The target is a putative toxin component of a toxin-antitoxin system, from the PIN family, and the sequence used may be a single domain of it. The binder is an 85-residue minibinder.

Target sequence: MKVTVDTNFLISATQWDYSVAHKLLKKFILSDAKIFITQDILDETAEVLERDFEYSKNEAKNIIEKILLFAKLIEPKQKVEIIKDDPDDNKVIECAIEPSSHYIVTYDGHLLKLKEYKGIKIMKPEGILRSFSH

Starting binder: KLISFILKIAKGKSKKLPESELRKKAEKFMKENGLDASVDDFVKDLKSVIELYRKGKPREMVKRLIEIFEFKYINNLPASDIFGE

The two are predicted to dock like this:
């Protein structure tokens, strides 16, 4: 199974002890799911860690290093302009297209409204977590 | 905590950390974190996780760490125990 995750997923999964994102991240890792990210997603994650969690630059860097232990950094080749209301959400779609991810895992309303793009399903963490419970 | 602890040992200056040194680090970690388990078992589990990292298999290292600690040492392993300092 191949999944693309966004910044909010990474923050929730690594910084909130019992979040749905954290539970799902453990299940992804234990089931050998491939988790894809981009440098833009990592840069945003570091910015949020410093700004909103008041981590030092070194502390944020250490968290990014830990993310890179389990996630695969890719460089998208294709540009998409499908989401007009939030161009930054197109970057998440670009990340999912490159490795042909089965899922985009997100809480973002603009992405969720698409439901699917080129066979890639767009779901909340809760929706995917229920599939492991069956 | 766990990933930071593993990385400090795996990235250490000596590629062949003596078992007595690993045991001392393990005992200290167990005391500081309130782990009430066999030190021998904990050292064996640590070795298996560290070896995966040193073989260039960091994803497998994280999987093994979660497998062992989630089901053996810490029920429902929280994010701070994995990713915290």
């Amino acid at each position: 199974m191949k999944v693309t995750v966004d910044t909010n997923f990474l923050i929730s999964a690594t910084q909130w002890d019992y979040s749905v994102a954290h539970k799902l991240l453990k299940k992804f890792i234990l089931s050998d799911a491939k988790i894809f990210i981009t440098q833009d997603i990592l840069d945003e994650t570091a910015e949020v860690l410093e700004r909103d969690f008041e981590y030092s630059k070194n502390e944020a860097k250490n968290i990014i290093e830990k993310i890179l232990l389990f996630a695969k950094l890719i460089e998208p080749k294709q540009k998409v302009e499908i989401i007009k209301d939030d161009p930054d959400d197109n970057k998440v779609i670009e990340c999912a297209i490159e490795p042909s991810s089965h899922y985009i895992v997100t809480y973002d309303g603009h992405l969720l409204k698409l439901k699917e793009y080129k066979g890639i399903k767009i779901m909340k963490p809760e929706g995917i977590l229920r599939s492991f419970s069956h | 905590k766990l990933i930071s602890f593993i990385l400090k040992i795996a990235k250490g200056k000596s590629k062949k950390l003596p078992e007595s040194e690993l045991r001392k680090k393990a005992e200290k970690f167990m005391k500081e974190n309130g782990l009430d388990a066999s030190v021998d078992d904990f050292v064996k589990d640590l070795k298996s996780v560290i070896e995966l990292y040193r073989k260039g298999k960091p994803r497998e290292m994280v999987k093994r760490l979660i497998e062992i600690f989630e089901f053996k040492y810490i029920n429902n392993l929280p994010a701070s125990d994995i990713f915290g300092e």

The site combines a hydrophobic helical surface (target L25, I29, L30, L69 and F70), charged residues around it (K26, D32, E65 and K66), and a patch formed by T14, D17, Y18 and H22. The binder meets it with helices 1, 4 and 5 and nearby loops.

All structures here are computed rather than measured, as is every verdict on whether binding rises, falls or holds. Each round makes substitutions in the best design so far, called the template.

## Round 1: helices 3 and 4

What do K44->D and R59->Q do to the starting binder?

Result: Binding is predicted to stay about the same, so neither is kept. Binder position 44 has no steady contact either way. Q59 gives up arginine's hydrogen bonds to the backbone of target F28, A33 and F70, but still packs on F70 and keeps a backbone bond with L69. The lost bonds appear dispensable.

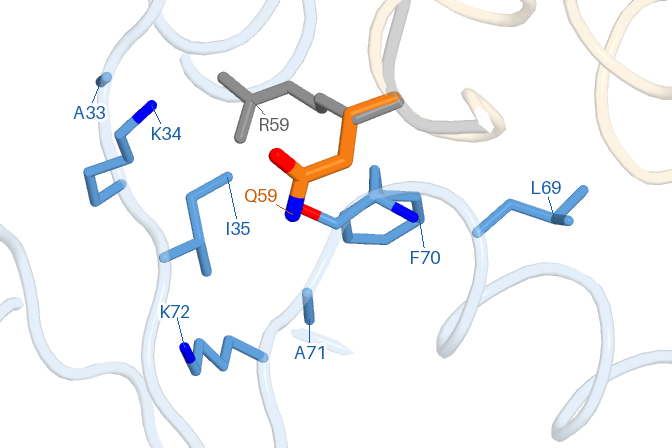
R59->Q near target A33, L69 and F70, with the old side chain gray, the new one orange and target residues blue. Only one of the repeated predictions is pictured each time, with dashes for its possible hydrogen bonds; the discussion ignores those that don't recur across predictions.

## Round 2: helices 1 and 4

How does the binder respond to K11->Q, V62->K and K63->P?

Result: The set is predicted to weaken binding greatly, and no reliable pose emerges. In the template, binder K11 and K63 form salt bridges with target E65 and D32, while V62 rests on target I29 and L69. Losing both bridges, putting charge on a hydrophobic patch and placing proline in a helix could each contribute.

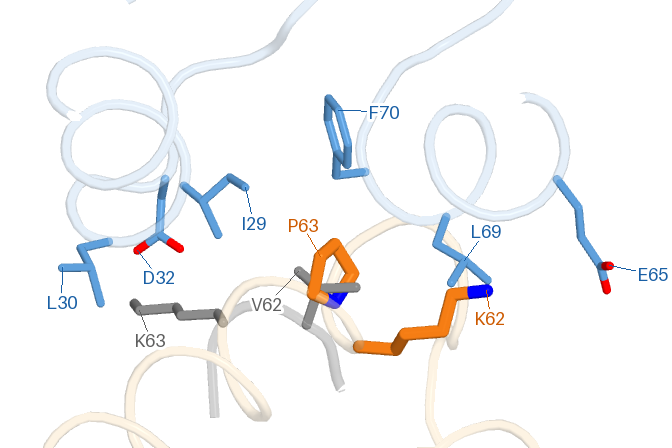
V62->K and K63->P, overlaid on the template's pose, near target I29, L30, D32 and L69.

## Round 3: helix 4 and the tail

What follows from P58->S with E85->D?

Result: No real change in affinity is expected, and the template stays. Binder S58 packs on target L69 as proline does and adds a hydrogen bond to its backbone. D85 forms a salt bridge with target K66, which glutamate only grazes. Extra polar contacts may gain little when they compete with water.

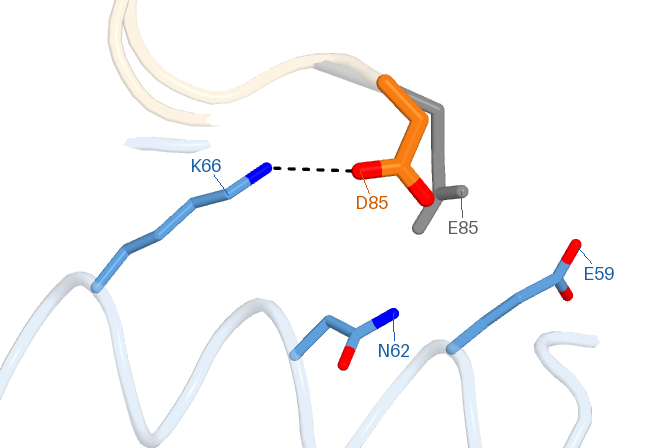
E85->D near target N62 and K66.

## Round 4: positions 4 and 66

What happens with glutamates in helices 1 and 4, through S4->E and I66->E?

Result: The pair is computed to be highly unfavorable, with no dependable pose. In the template, binder S4 hydrogen-bonds to target K66, and binder I66 lies against target K26, I29 and L30. Burying a carboxylate there is a likely cost, though the two substitutions cannot be separated.

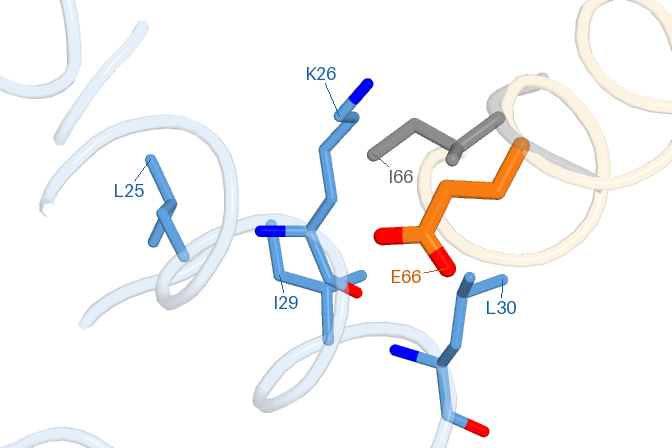
I66->E, overlaid on the template's pose, near target K26, I29 and L30.

## Round 5: along helix 4

How do P58->S, R59->Q and F71->E fare together?

Result: They are predicted to strengthen binding, and all three enter the template. Binder S58 again bonds to the backbone of target L69, and Q59 keeps one of arginine's three backbone partners, target A33. Binder I82 gains packing on target K26, while E70, N76 and F83 each lose a packing contact.

Only F71->E is new, and position 71 has no steady contact before or after. Replacing a possibly exposed aromatic ring may suit the helix, but the contacts do not explain the gain.

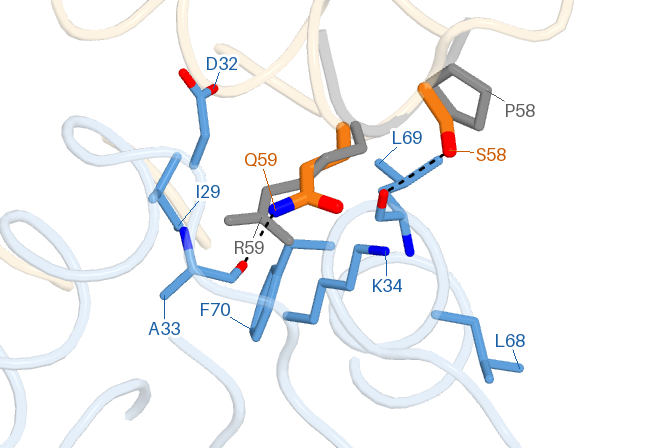
P58->S and R59->Q near target A33, L69 and F70.

## Round 6: positions 12 and 44

Do G12->K, in a loop, and K44->D, in helix 3, alter the prediction?

Result: Computed binding is essentially unchanged, and neither is adopted. Neither binder position touches the target steadily before or after, which probably explains why the added charges are tolerated.

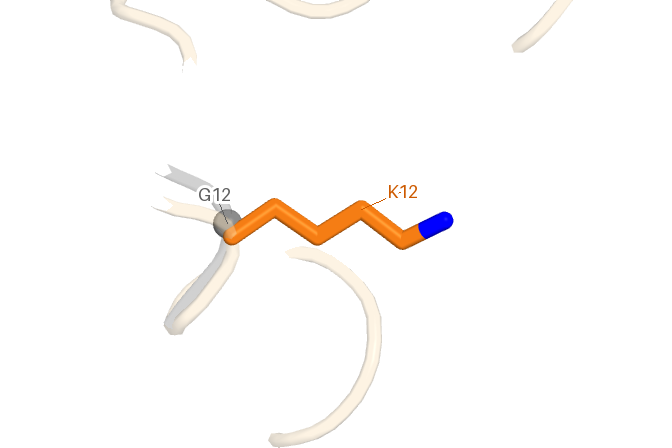
G12->K, with no target residue close enough to be drawn.

## Round 7: helices 1 and 5

What is the effect of L7->M and A79->Q?

Result: This variant is predicted to bind far more weakly. Binder M7 picks up packing on target E65. In the template, binder A79 nestles against target T14, D17 and H22; glutamine keeps only D17 and bonds to K26 instead. Binder N76 and L77 also lose their hydrogen bonds to the target. The larger side chain at 79 may pry this loop away.

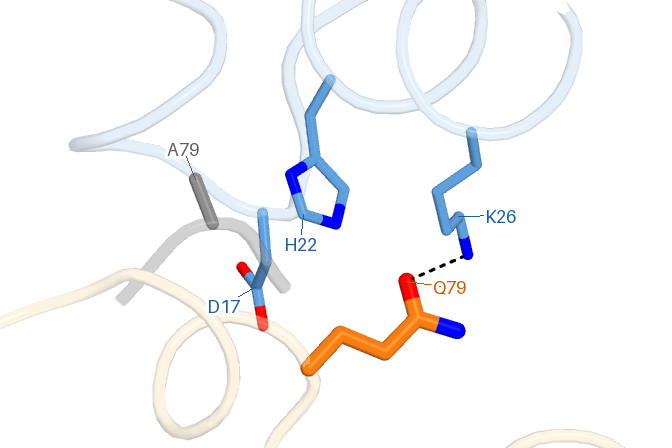
A79->Q near target D17, H22 and K26, with the old binder overlaid on the new pose.

## Round 8: helices 2 and 3 and the tail

What comes of L22->I, K44->D and E85->D?

Result: Affinity is expected to hold roughly steady, so the template is retained. Binder positions 22 and 44 stay clear of the target. D85 again pairs with target K66, while binder K63 loses its packing on target I29.

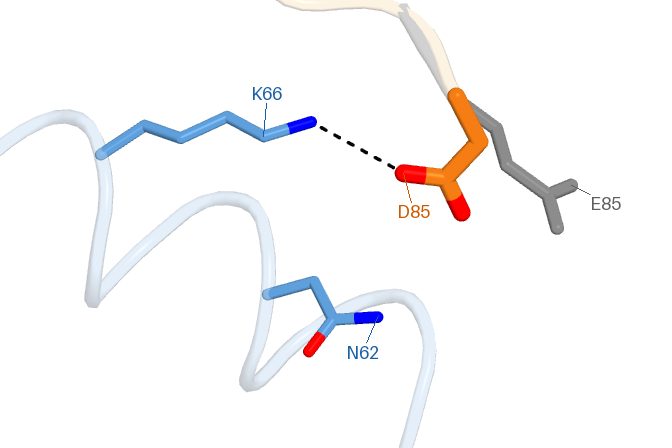
E85->D beside target N62 and K66.

## Round 9: helix 4 and the next loop

How does the template take E70->T and L77->K?

Result: The pair is expected to reduce affinity sharply. Binder T70 loses glutamate's salt bridge with target K26. The backbone bonds from binder 77 to target H22 and K26 disappear, as does the bond from binder N76 to K26. Removing a negative charge and adding a positive one near this lysine plausibly unsettles the whole network.

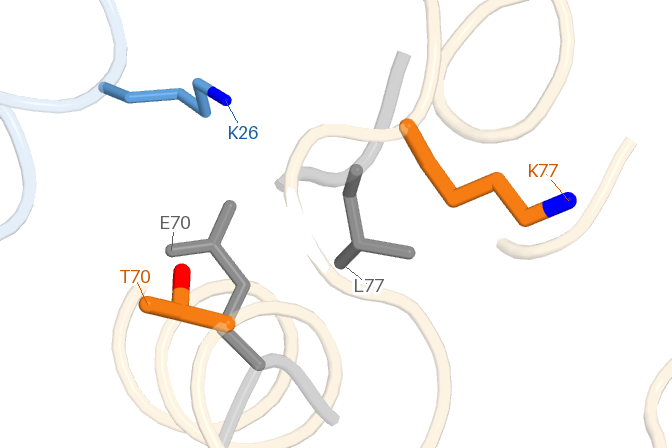
E70->T and L77->K near target K26.

## Round 10: helices 4 and 5

What do S58->G, K63->P and I82->L bring?

Result: They are predicted to weaken binding. Binder G58 hardly reaches target L69. P63 keeps packing on target I29 but loses L30 and the salt bridge with D32, while L82 adds contact with target H22. Glycine and proline both tend to destabilize helices, which may compound the lost contacts.

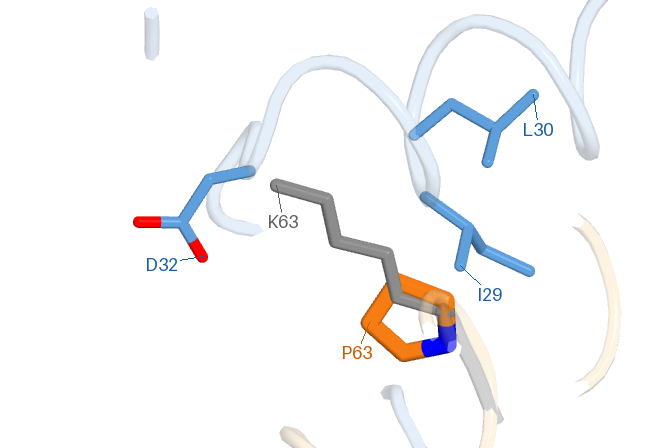
K63->P near target I29, L30 and D32.

## Round 11: positions 59 and 65

What if helix 4 carries Q59->I and L65->A?

Result: Much weaker binding is predicted, and the model finds no convincing pose. Isoleucine cannot replace binder Q59's side-chain bond to the backbone of target A33, although round 1 suggests that bond is optional. Binder L65 has no steady target contact, so shrinking it may instead undermine the binder's own fold.

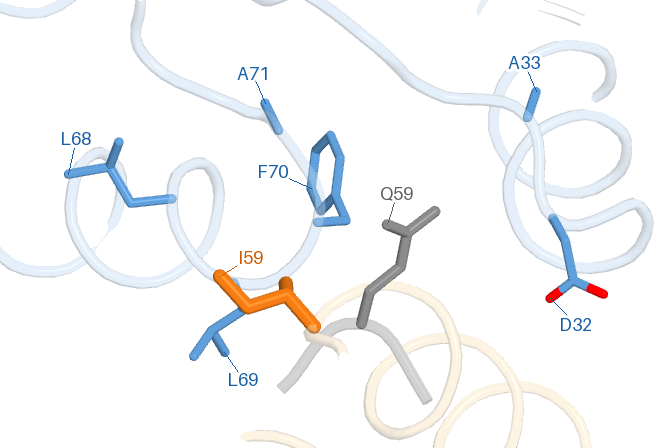
Q59->I, overlaid on the template's pose, near target A33, L69 and F70.

## Round 12: positions 67, 79 and 83

What results from E67->Y in helix 4, with A79->L and F83->E in helix 5?

Result: The combination is computed to be strongly unfavorable and yields no trustworthy pose. In the template, binder E67 touches target L30, and F83 sits against target T14, L25 and F70, a largely nonpolar setting ill suited to glutamate. Leucine may crowd the snug space at binder 79, echoing round 7.

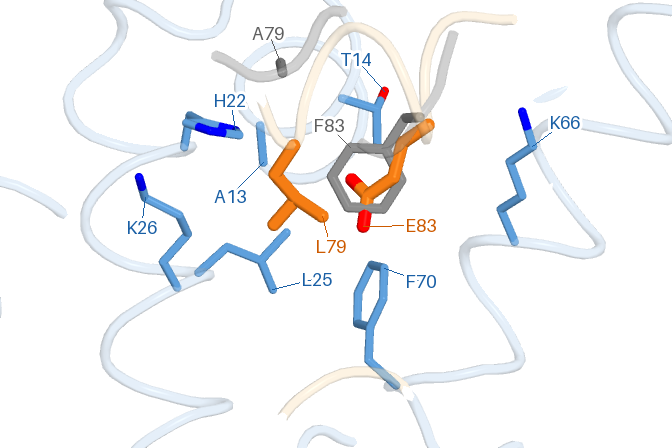
A79->L and F83->E near target T14, H22, L25 and F70.

## Round 13: position 58 and the loop

Where do S58->A, N75->D and L77->I leave the design?

Result: It is predicted to bind about as well as the template, which stays. Binder A58 loses the hydrogen bond to target L69 but still packs there, and D75 makes no steady contact. Unlike K77, I77 preserves the backbone bonds to target H22 and K26, suggesting that a hydrophobic side chain suits this loop.

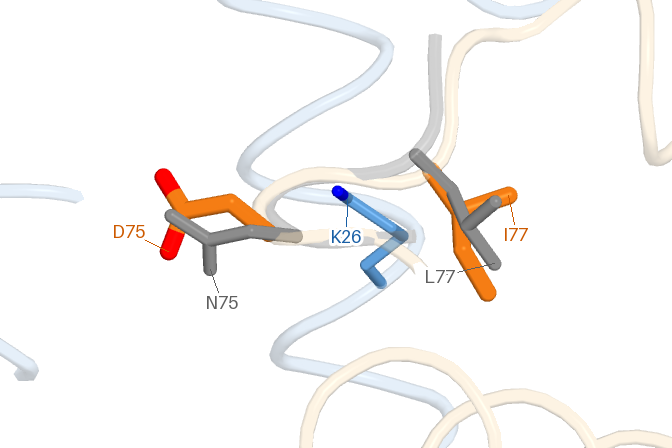
N75->D and L77->I near target K26.

## Round 14: aromatics in helix 4

What is the outcome of S58->F and V62->W?

Result: A large loss of affinity is expected. Binder F58 still packs on target L69, and W62 adds target F70 to valine's partners. However, binder Q59 loses its backbone bond with L69 and its packing on F70, and binder I3 loses L69. The bulky rings probably push the helices out of register.

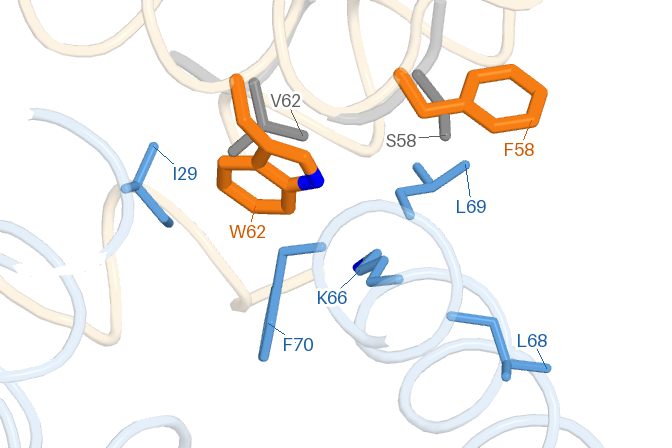
S58->F and V62->W near target I29, L69 and F70.

## Round 15: position 59 and the tail

What does restoring arginine with Q59->R do alongside E85->D?

Result: The pair is computed to be about neutral and is not carried forward. Binder R59 bonds to the backbone of target F28, I29 and A33, and D85 again pairs with target K66. As in round 3, additional polar contacts bring no evident benefit.

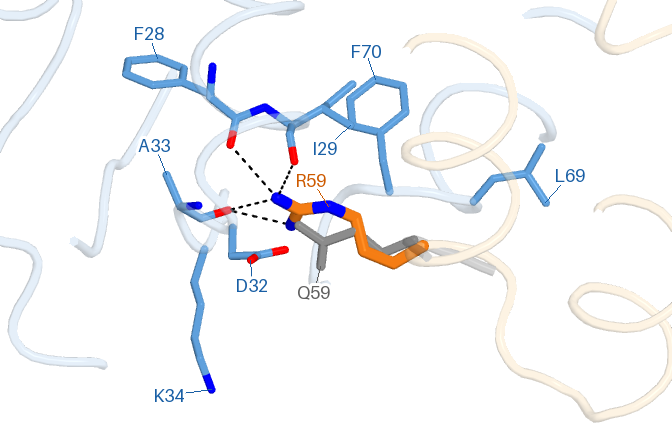
Q59->R near target F28, I29, A33 and L69.

## Round 16: helices 3 and 5

What changes with K44->D and D81->L?

Result: This variant is predicted to bind more tightly and becomes the template. Neither binder position contacts the target steadily. Binder N76 regains packing on target Y18, while Q59 and I82 lose theirs on target F70 and K26. Because K44->D appears in three neutral rounds, D81->L is the likelier contributor, though it is never tested alone. Leucine may steady helix 5, as it favors helices more than aspartate does; the contacts offer no clear explanation.

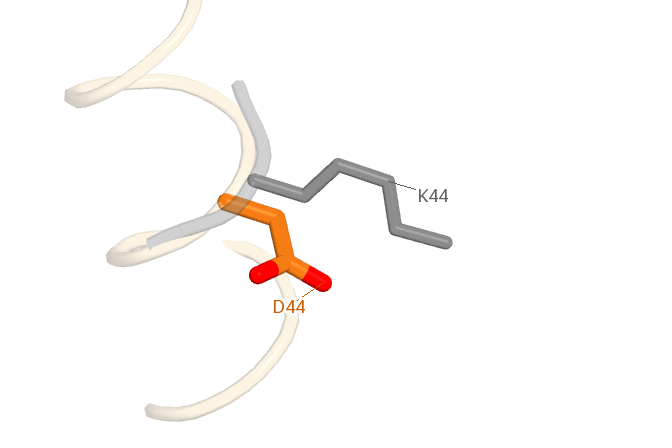
K44->D, with no target residue near enough to be drawn.

## What the target wants

The best design carries K44->D, P58->S, R59->Q, F71->E and D81->L. It is predicted to bind far more tightly than the starting binder, with a confidently modelled interface.

Final binder: KLISFILKIAKGKSKKLPESELRKKAEKFMKENGLDASVDDFVDDLKSVIELYRKGKSQEMVKRLIEIFEEKYINNLPASLIFGE

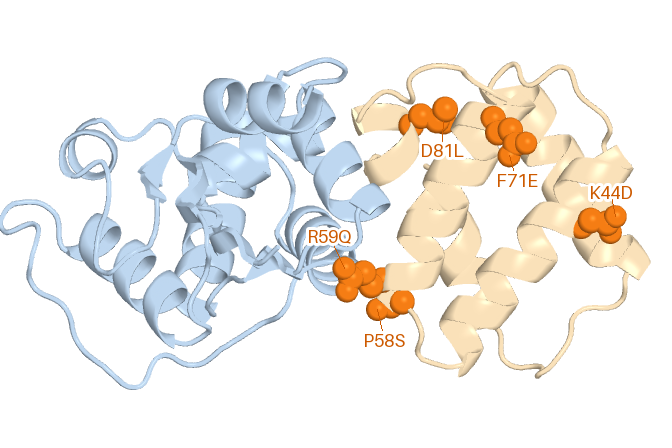
The final complex, with the target pale blue, the binder pale orange and side chains that differ from the start as orange spheres.

The predictions favor modest hydrophobic side chains at binder 62 and 66, against target I29, L30 and L69, and phenylalanine at binder 83, against target T14, L25 and F70. They favor alanine at binder 79, a small residue such as serine or alanine at 58, and either glutamine or arginine at 59.

Target K26 appears to want binder E70 and the hydrogen bonds from N76 and the backbone of 77, where leucine or isoleucine serves. Binder K11 and K63 complement target E65 and D32.

The predictions disfavor charge on the hydrophobic contacts, bulk at binder 58, 62 or 79, proline at 63 and lysine at 77, though each is tested only alongside other substitutions. Extra polar contacts at the rim add little, and both predicted gains include changes at positions that make no steady contact with the target.